User: What chemical problem does this site on 3-deoxy-D-manno-octulosonate 8-phosphate phosphatase, from a Flavobacteriales bacterium, pose for a 63-residue minibinder?

Target sequence: MKFLKTFYTIFNNFSFRKKSFDFSKIKLFLSDVDGVLTDAGMYYTENGDEIKKFCTYDGMGFKLLQKKGVKVGILTSEDRDLNRRRAKKLCLDYDFHGAKDKLKIVLDLCKNQNISIEEVAYIGDDINCFELLSNVGIAACPHNAIQRIKLIPNIIQLNKNGGDGVVREFVELMLKH

Starting binder: RGVTLFDLSPVSPEGAARLRELARRVNANDSSDDDDDDFTNVSATFQPRVPGSTDYQLLIEQD

Co-folded model of the target and the binder:
């Protein structure tokens, strides 16, 4: 690669490991909800209803992946009607709610769909995603993910925070490459 | 073509400054006297893996 010559003058001051990603192998994309599709903010009405803010750019991101033949969905530890309504509006292929073991759910889905966990991309921000993020073919996190998630080997740290279009950022990376 | 992640450890303050400048040059397509380099359709993200760490992530994206 041509730009590696520019790195050459500084490589002798540190060690490095390299990982190249093949996004063309991805058959399934799943996203966490809170702290990824949302800013994890809590908004209430006077009637005691809760409001969530979703980002429209993320919604189109799911659709763009579906047009490329990638199955898409959400995987959340919460069981909230707001999340079910968002999934329905976006016509997601999968929506998993009340998840207690996210890795097991994804492994079971892979078995049922005859795909490998290496063909799954996942984005998550918090400790309940740790095992899944450590095992999927391509793992990513928002910029404001907790430090323990950021330390997972080969995880892609994205530039945007949760709720600010970070899923769209990841989708654009996948579609461009 | 593609996406490559470099896990860099440890990076000195001087090394980090040089890598920040390289990422800036890549993202600005600024390869003045480096005739062997072509940053067209390349982007680079350089950041510590966690705040205050000497371990860094460099993500290179090339069309």
């Amino acid at each position: 690669m041509k730009f590696l010559k520019t790195f050459y003058t500084i490589f002798n001051n540190f060690s490095f490991r390299k990982k190249s990603f093949d996004f063309s192998k991805i058959k399934l994309f799943l996203s966490d909800v809170d702290g990824v599709l949302t800013d994890a903010g809590m908004y209430y009405t006077e009637n005691g209803d809760e409001i969530k803010k979703f980002c429209t750019y993320d919604g189109m991101g799911f659709k763009l992946l579906q047009k490329k033949g990638v199955k898409v969905g959400i995987l959340t530890s919460e069981d909230r009607d707001l999340n079910r309504r968002r999934a329905k509006k976006l016509c997601l292929d999968y929506d998993f709610h009340g998840a207690k073991d996210k890795l097991k759910i994804v492994l079971d889905l892979c078995k049922n769909q005859n795909i490998s966990i290496e063909e799954v991309a996942y984005i998550g921000d918090d400790i309940n995603c740790f095992e899944l993020l450590s095992n999927v073919g391509i793992a990513a996190c928002p910029h404001n993910a907790i430090q323990r998630i950021k330390l997972i080997p080969n995880i892609i740290q994205l530039n945007k925070n949760g709720g600010d279009g970070v899923v769209r950022e990841f989708v654009e990376l996948m579609l461009k490459h | 073509r593609g996406v490559t992640l470099f896990d860099l450890s440890p990076v000195s303050p001087e090394g980090a400054a040089r890598l920040r400048e390289l990422a800036r040059r890549v993202n600005a397509n600024d390869s003045s006297d480096d005739d062997d380099d072509d940053f067209t359709n390349v982007s680079a993200t350089f950041q510590p893996r966690v705040p205050g760490s000497t371990d860094y992530q460099l993500l290179i994206e090339q069309d």

Model: The site combines a phenylalanine-rich helix, a strand with exposed backbone and several basic side chains, and loops near the C-terminus. A binder has to cover greasy surface while satisfying the polar groups beside it. All structures and binding effects here are computed, not measured.

User: Each candidate is compared with the reference, the best design so far. In the starting binder, D7 pairs its backbone with the target's R17, while E61 contacts the target's L173, K176 and H177. Which direction does binding move with D7E and E61V?

Model: Upward, in the prediction, and this becomes the reference. E7 keeps the pairing and adds a salt bridge to the target's R17, packing on P153 and a hydrogen bond to the backbone of N154, plausibly through its longer reach. V61 gives up the polar bonds but still rests on the target's L173 and H177. Either substitution could be responsible.

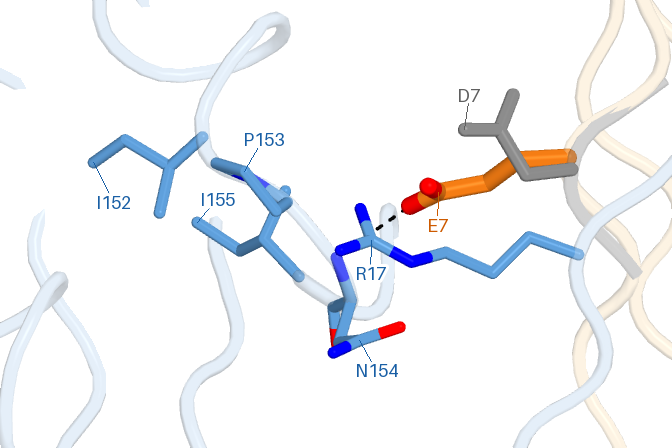
D7E near the target's R17, P153 and N154, with the old side chain gray, the new one orange and target residues blue. The close-ups each come from a single predicted structure, whose polar contacts are dashed; a bond that most other predictions lack is treated as absent in the text.

User: The binder's G2 only grazes the target's H177. If we swap in G2A, does it hold on any differently?

Model: Not really; predicted binding is about the same, so glycine stays. Alanine just brushes the target's M1, probably burying too little to matter.

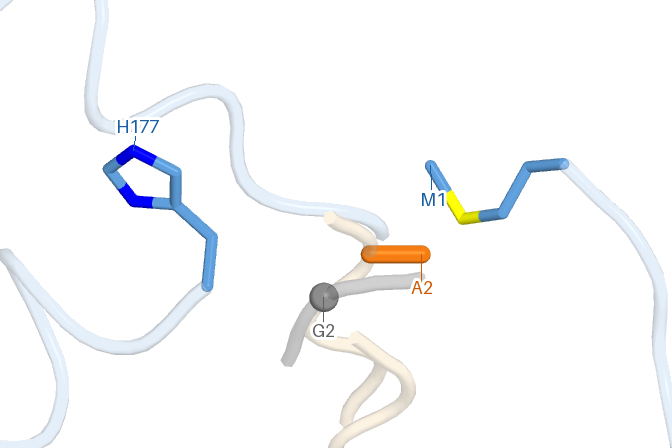
G2A with the target's M1 and H177.

User: The binder's loop residue V11 lies against the target's N13 and F14, with a backbone hydrogen bond to N13. Is V11L a tighter or a looser binder?

Model: Neither; computed affinity roughly matches the reference, which stands. Leucine keeps the target's F14 and loses N13, suggesting that the N13 contacts are dispensable.

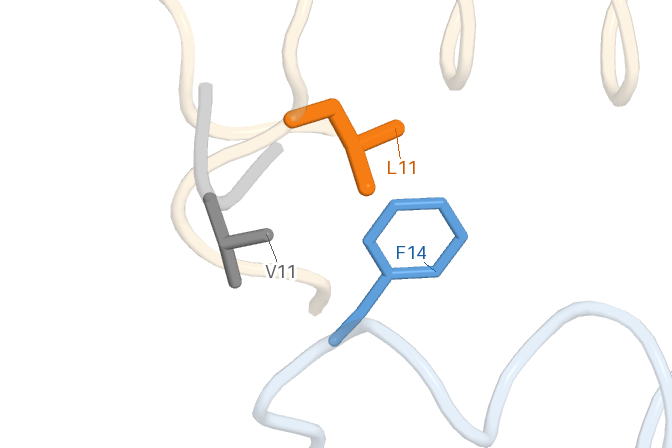
V11L beside the target's F14, with the old binder laid onto the new pose.

User: The binder's F6 packs against the target's F16 and K18, D37 has no steady partner, and D63 skims the target's K176 and H177. Would F6Q, D37M and D63H help or hurt?

Model: They are predicted to hurt badly and are dropped. No reliable pose emerges, so there are no new contacts to read. Replacing an interface aromatic with a polar amide is a plausible cause, but it isn't isolated.

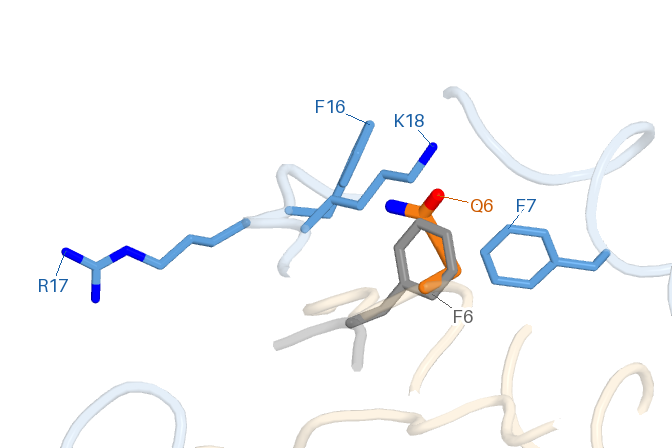
F6Q near the target's F7, F16 and K18, with the variant laid onto the earlier pose.

User: Besides F6 on the target's F16 and K18, the binder has Q57 hydrogen-bonded to the backbone of the target's I155 and Q157, and V61 on its L173 and H177. Where does binding go with F6M, Q57K and V61I?

Model: Downward, as modelled, so the reference holds. M6 touches the target's F7 and F16 but leaves K18, and I61 retains only L173. K57 still lies against the target's Q157 but loses both hydrogen bonds. The missing ring or the missing amide could explain the decline.

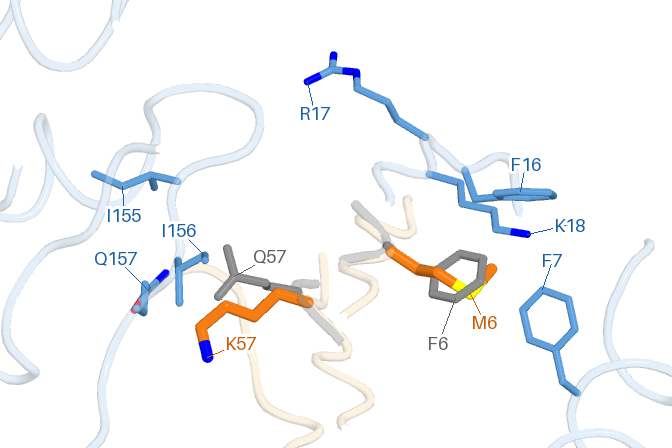
F6M and Q57K among the target's F7, F16, K18, I155 and Q157.

User: The binder's V3 pairs with the backbone of the target's F21 and nestles against F21, F23 and H177. Does V3Y change its hold?

Model: Yes, the predicted hold is far weaker, and valine stays. Tyrosine keeps the pairing and the target's F23 and reaches L173, even bonding to its backbone, but loses packing on F21 and H177. The binder's Q57, V61 and Q62 also shed contacts, which suggests that the ring is too bulky and displaces the neighboring strand.

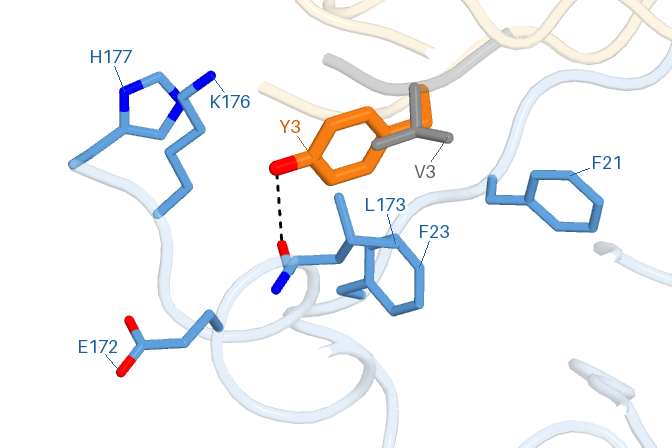
V3Y among the target's F21, F23, L173 and H177.

User: A23, in the binder's helix, makes no steady contact. Is A23V tighter or looser than the reference?

Model: Tighter, by prediction, and it is the new reference. Valine reaches the target's F7, while the binder's F6 gains the target's Y8 and F11, and the binder's L8 also gains F11. The extra nonpolar bulk may help the target's helix settle against the binder.

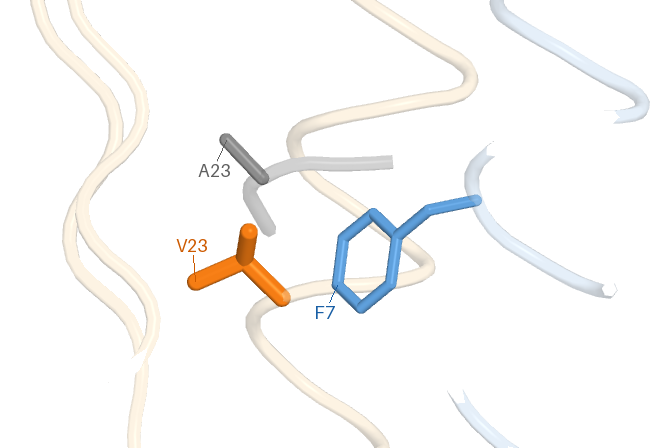
A23V beside the target's F7, with the old binder laid onto the new pose.

User: The binder's S9 pairs through its backbone with the target's S15. Would S9A help or hurt?

Model: Neither, really, in the prediction, so serine remains. Alanine makes the same backbone bond, and the hydroxyl appears to add little.

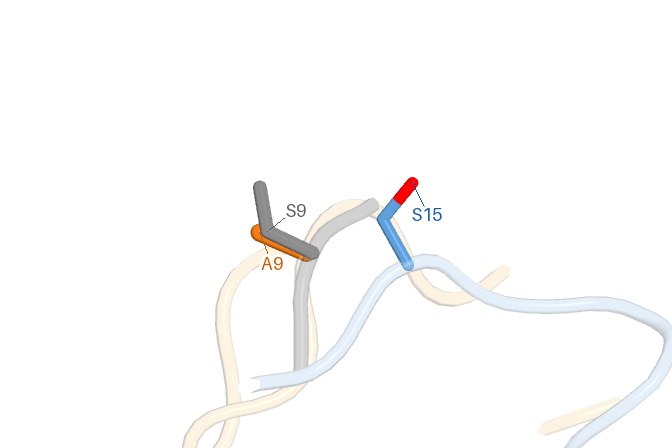
S9A beside the target's S15.

User: S12, in a binder loop, has no steady target partner. Which way does S12T move binding?

Model: Predicted binding stays about flat, and the substitution isn't kept. Threonine finds no partner either. A salt bridge from the binder's D36 to the target's K2 disappears at no evident cost.

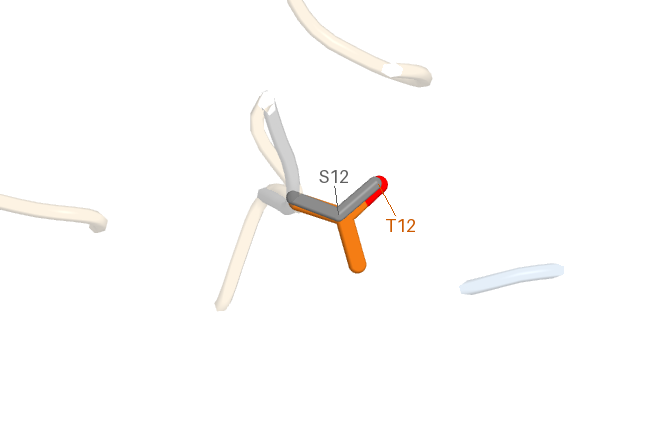
S12T, with no target residue close enough to be drawn.

User: In the current reference, the binder's V61 packs against the target's L173. Does V61I alone alter the hold?

Model: Not really; it is computed to be much as before, and valine stays. Isoleucine touches the target's L173 and H177, so either branched side chain seems to suit. That points to F6M or Q57K for the earlier decline, although the reference has since changed.

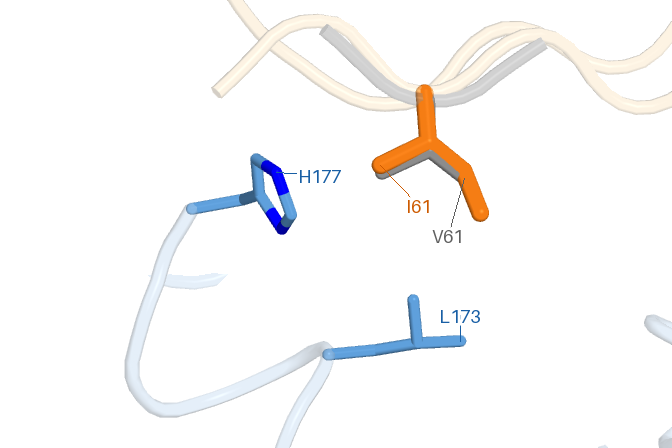
V61I with the target's L173 and H177.

User: The binder's P48 just brushes the target's Q157, and I60 sits against the target's F3 and F7. Is P48T with I60M tighter or looser?

Model: Much looser, as predicted, so neither is kept. T48 remains marginal, while M60 leaves both rings and only grazes the target's L4. The binder's F6 also loses the target's Y8 and F11. Poorer aromatic packing is a likely cause, though removing proline could also disturb the binder's shape.

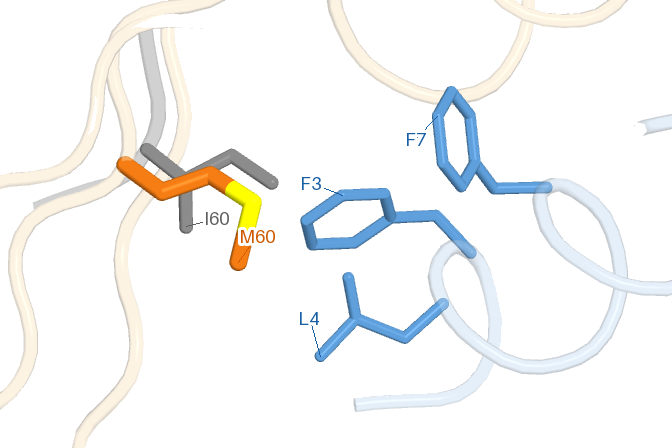
I60M near the target's F3, L4 and F7.

User: The binder's L5 pairs with the target's K19 and packs against F21 and N154. Its L8 covers the target's F11, F14 and F16, and its N41 has no steady contact. Would L5V, L8V and N41G help or hurt?

Model: They hurt greatly in the prediction and are discarded. V5 loses the target's N154, V8 keeps only F14, and G41 finds no partner. Shorter side chains probably leave gaps and glycine may loosen the loop, but their shares can't be separated.

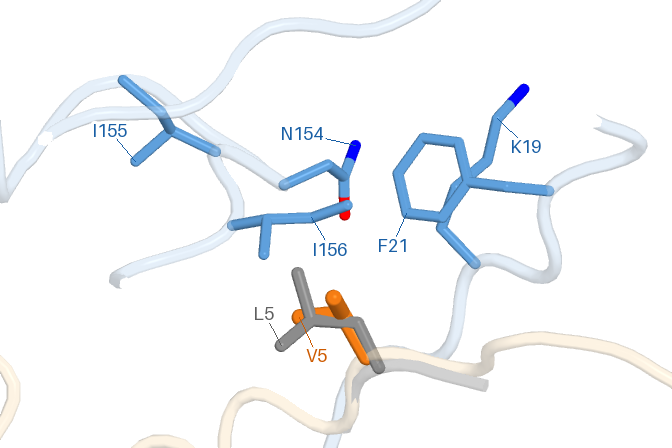
L5V among the target's K19, F21 and N154.

User: The binder's T4 rests on the target's K18, P10 skims its F14, and D37 hydrogen-bonds to its T6. Which direction does binding take with T4V, P10D and D37V?

Model: Upward, as computed, and all three enter the reference. V4 touches the target's M1 as well as K18, V37 trades the hydrogen bond for packing on the target's F3, and D10 remains peripheral. Added nonpolar coverage may explain it, though no substitution is isolated. The binder's V23 loses the target's F7, so that contact seems not to be essential.

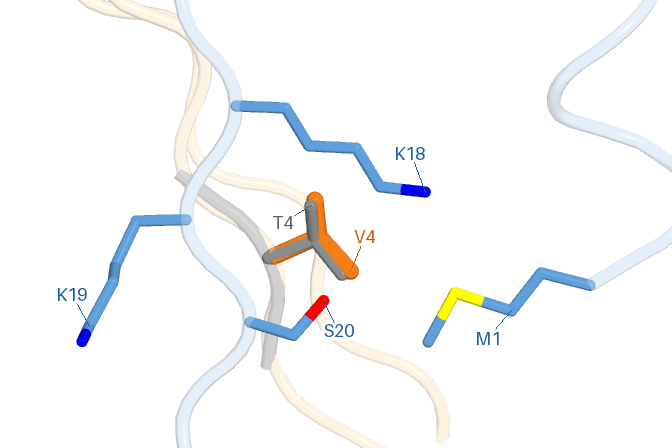
T4V with the target's M1, K18 and S20.

User: The binder's L19 meets the target's F7, I10, F11 and F14, and V61 meets its L173 and H177. If we swap in L19N and V61N, does the hold change?

Model: Yes, the modelled hold is far weaker, and the reference stands. N19 keeps only the target's I10. N61 still touches the target's L173 and hydrogen-bonds to H177. An amide is a poor match for a cluster of aromatic rings, so I suspect L19N more, without a separate test.

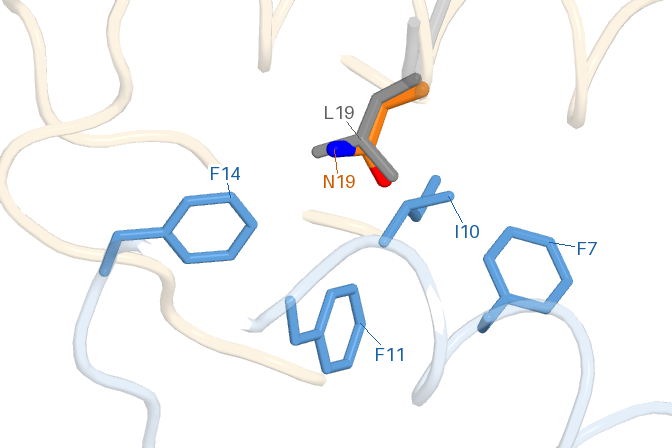
L19N facing the target's F7, I10, F11 and F14.

User: The binder's E7 has its backbone pairing and salt bridge with the target's R17, plus contacts to P153 and N154. Is E7I tighter or looser?

Model: Looser, by prediction, so glutamate stays. Isoleucine pairs with and packs against the target's R17 but loses the other interactions. The binder's R49 now lies close to that arginine, suggesting that the carboxylate also buffers two positive charges.

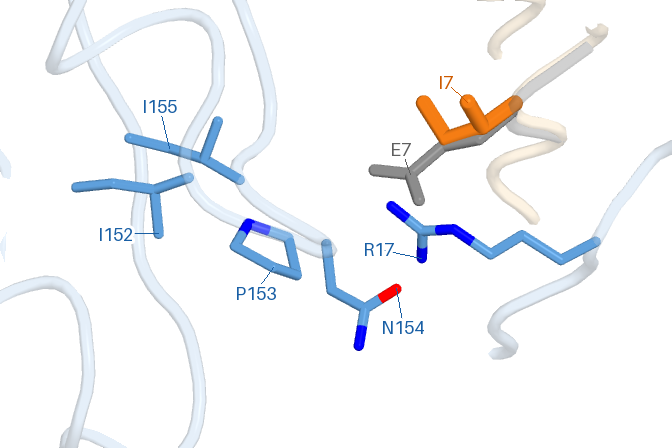
E7I near the target's R17, P153 and N154.

User: The binder's L5 still contacts the target's K19, F21 and N154. Its R49 packs on the target's L151 and hydrogen-bonds to L151, I152 and Q157. Would L5W and R49A help or hurt?

Model: They are expected to hurt severely and aren't carried forward. The candidate has no dependable pose. Tryptophan may crowd the site, and alanine cannot make arginine's side-chain hydrogen bonds; either might be enough.

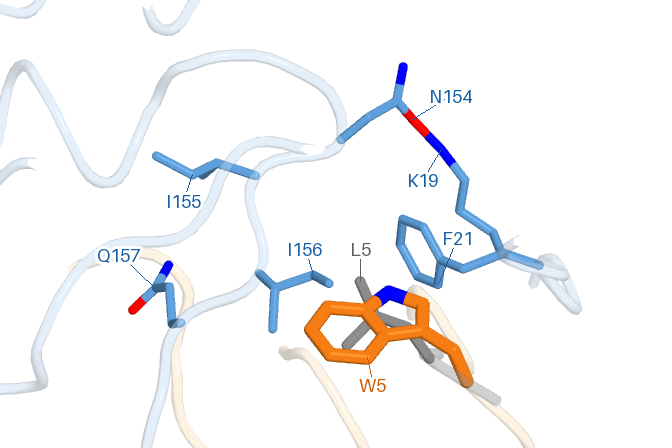
L5W among the target's K19, F21, N154 and I156.

User: From the same leucine contacts with the target's K19, F21 and N154, where does L5H alone take binding?

Model: Downward, in the prediction, so leucine remains. Histidine keeps those contacts, adds the target's I155 and I156, and hydrogen-bonds to the backbone of I155. The binder's Q57 loses its own bond to that backbone, so histidine may merely displace an existing partner while burying a polar ring.

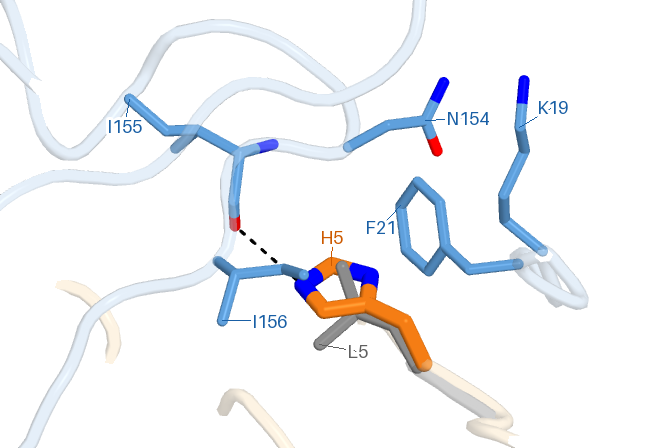
L5H among the target's F21, N154, I155 and I156.

User: The binder's E7 links the target's R17 to P153 and N154. Does E7N hold on any differently?

Model: Yes, predicted binding falls sharply, and glutamate is retained. No trustworthy pose emerges. Asparagine lacks both the charge and the reach of glutamate, but the contacts can't explain why it fares worse than isoleucine.

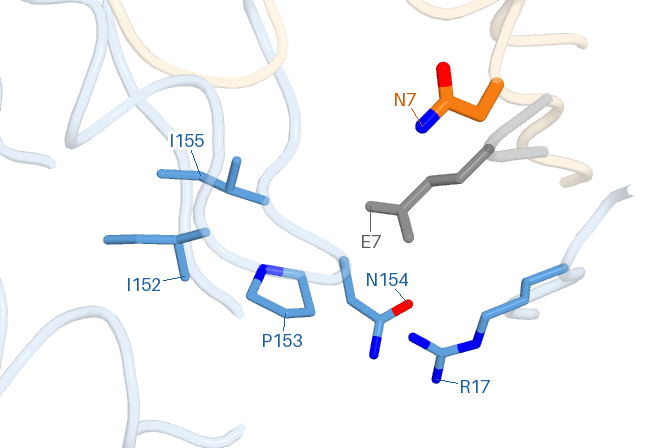
E7N near the target's R17, P153 and N154, with the variant laid onto the earlier pose.

User: Which design comes out best overall?

Model: The one carrying T4V, D7E, P10D, A23V, D37V and E61V. It is predicted to bind far better than the start, with a confidently modelled interface.

Final binder: RGVVLFELSDVSPEGAARLRELVRRVNANDSSDDDDVDFTNVSATFQPRVPGSTDYQLLIVQD

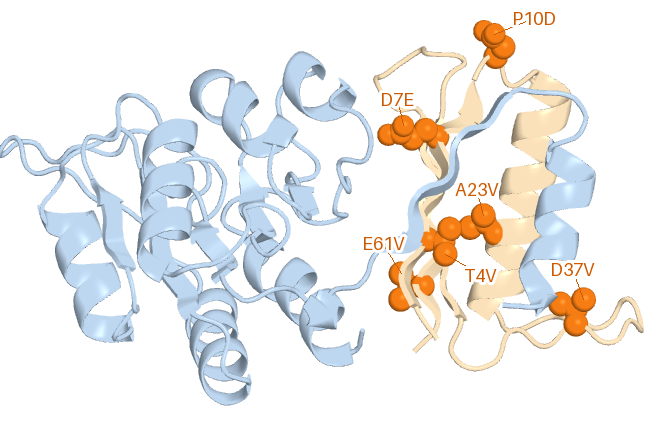
The final complex, with the target pale blue, the binder pale orange and side chains that differ from the start as orange spheres.

User: So what does this target want from a binder?

Model: The predictions favor a strand whose positions 3, 5, 7 and 9 pair with the backbone of the target's F21, K19, R17 and S15. Along it, they prefer a compact valine at 3, leucine at 5, and glutamate at 7 to link the target's R17 and N154.

They also favor nonpolar cover for the target's F3, F7, F11, F14 and F16. The binder's F6, L8, L19 and I60 supply much of it, though their evidence comes from combined substitutions, as does that for valines at 4 and 37. Valine at 23 helps in its own right, and valine or isoleucine suits 61. The binder's R49 and Q57 seem worth keeping for their hydrogen bonds to the target's loop backbone, while 2, 9, 11 and 12 tolerate the conservative changes tried.

The predictions argue against a bulky ring at 3, histidine at 5, an uncharged residue at 7, and probably any shrinking or added polarity where the binder meets the phenylalanines.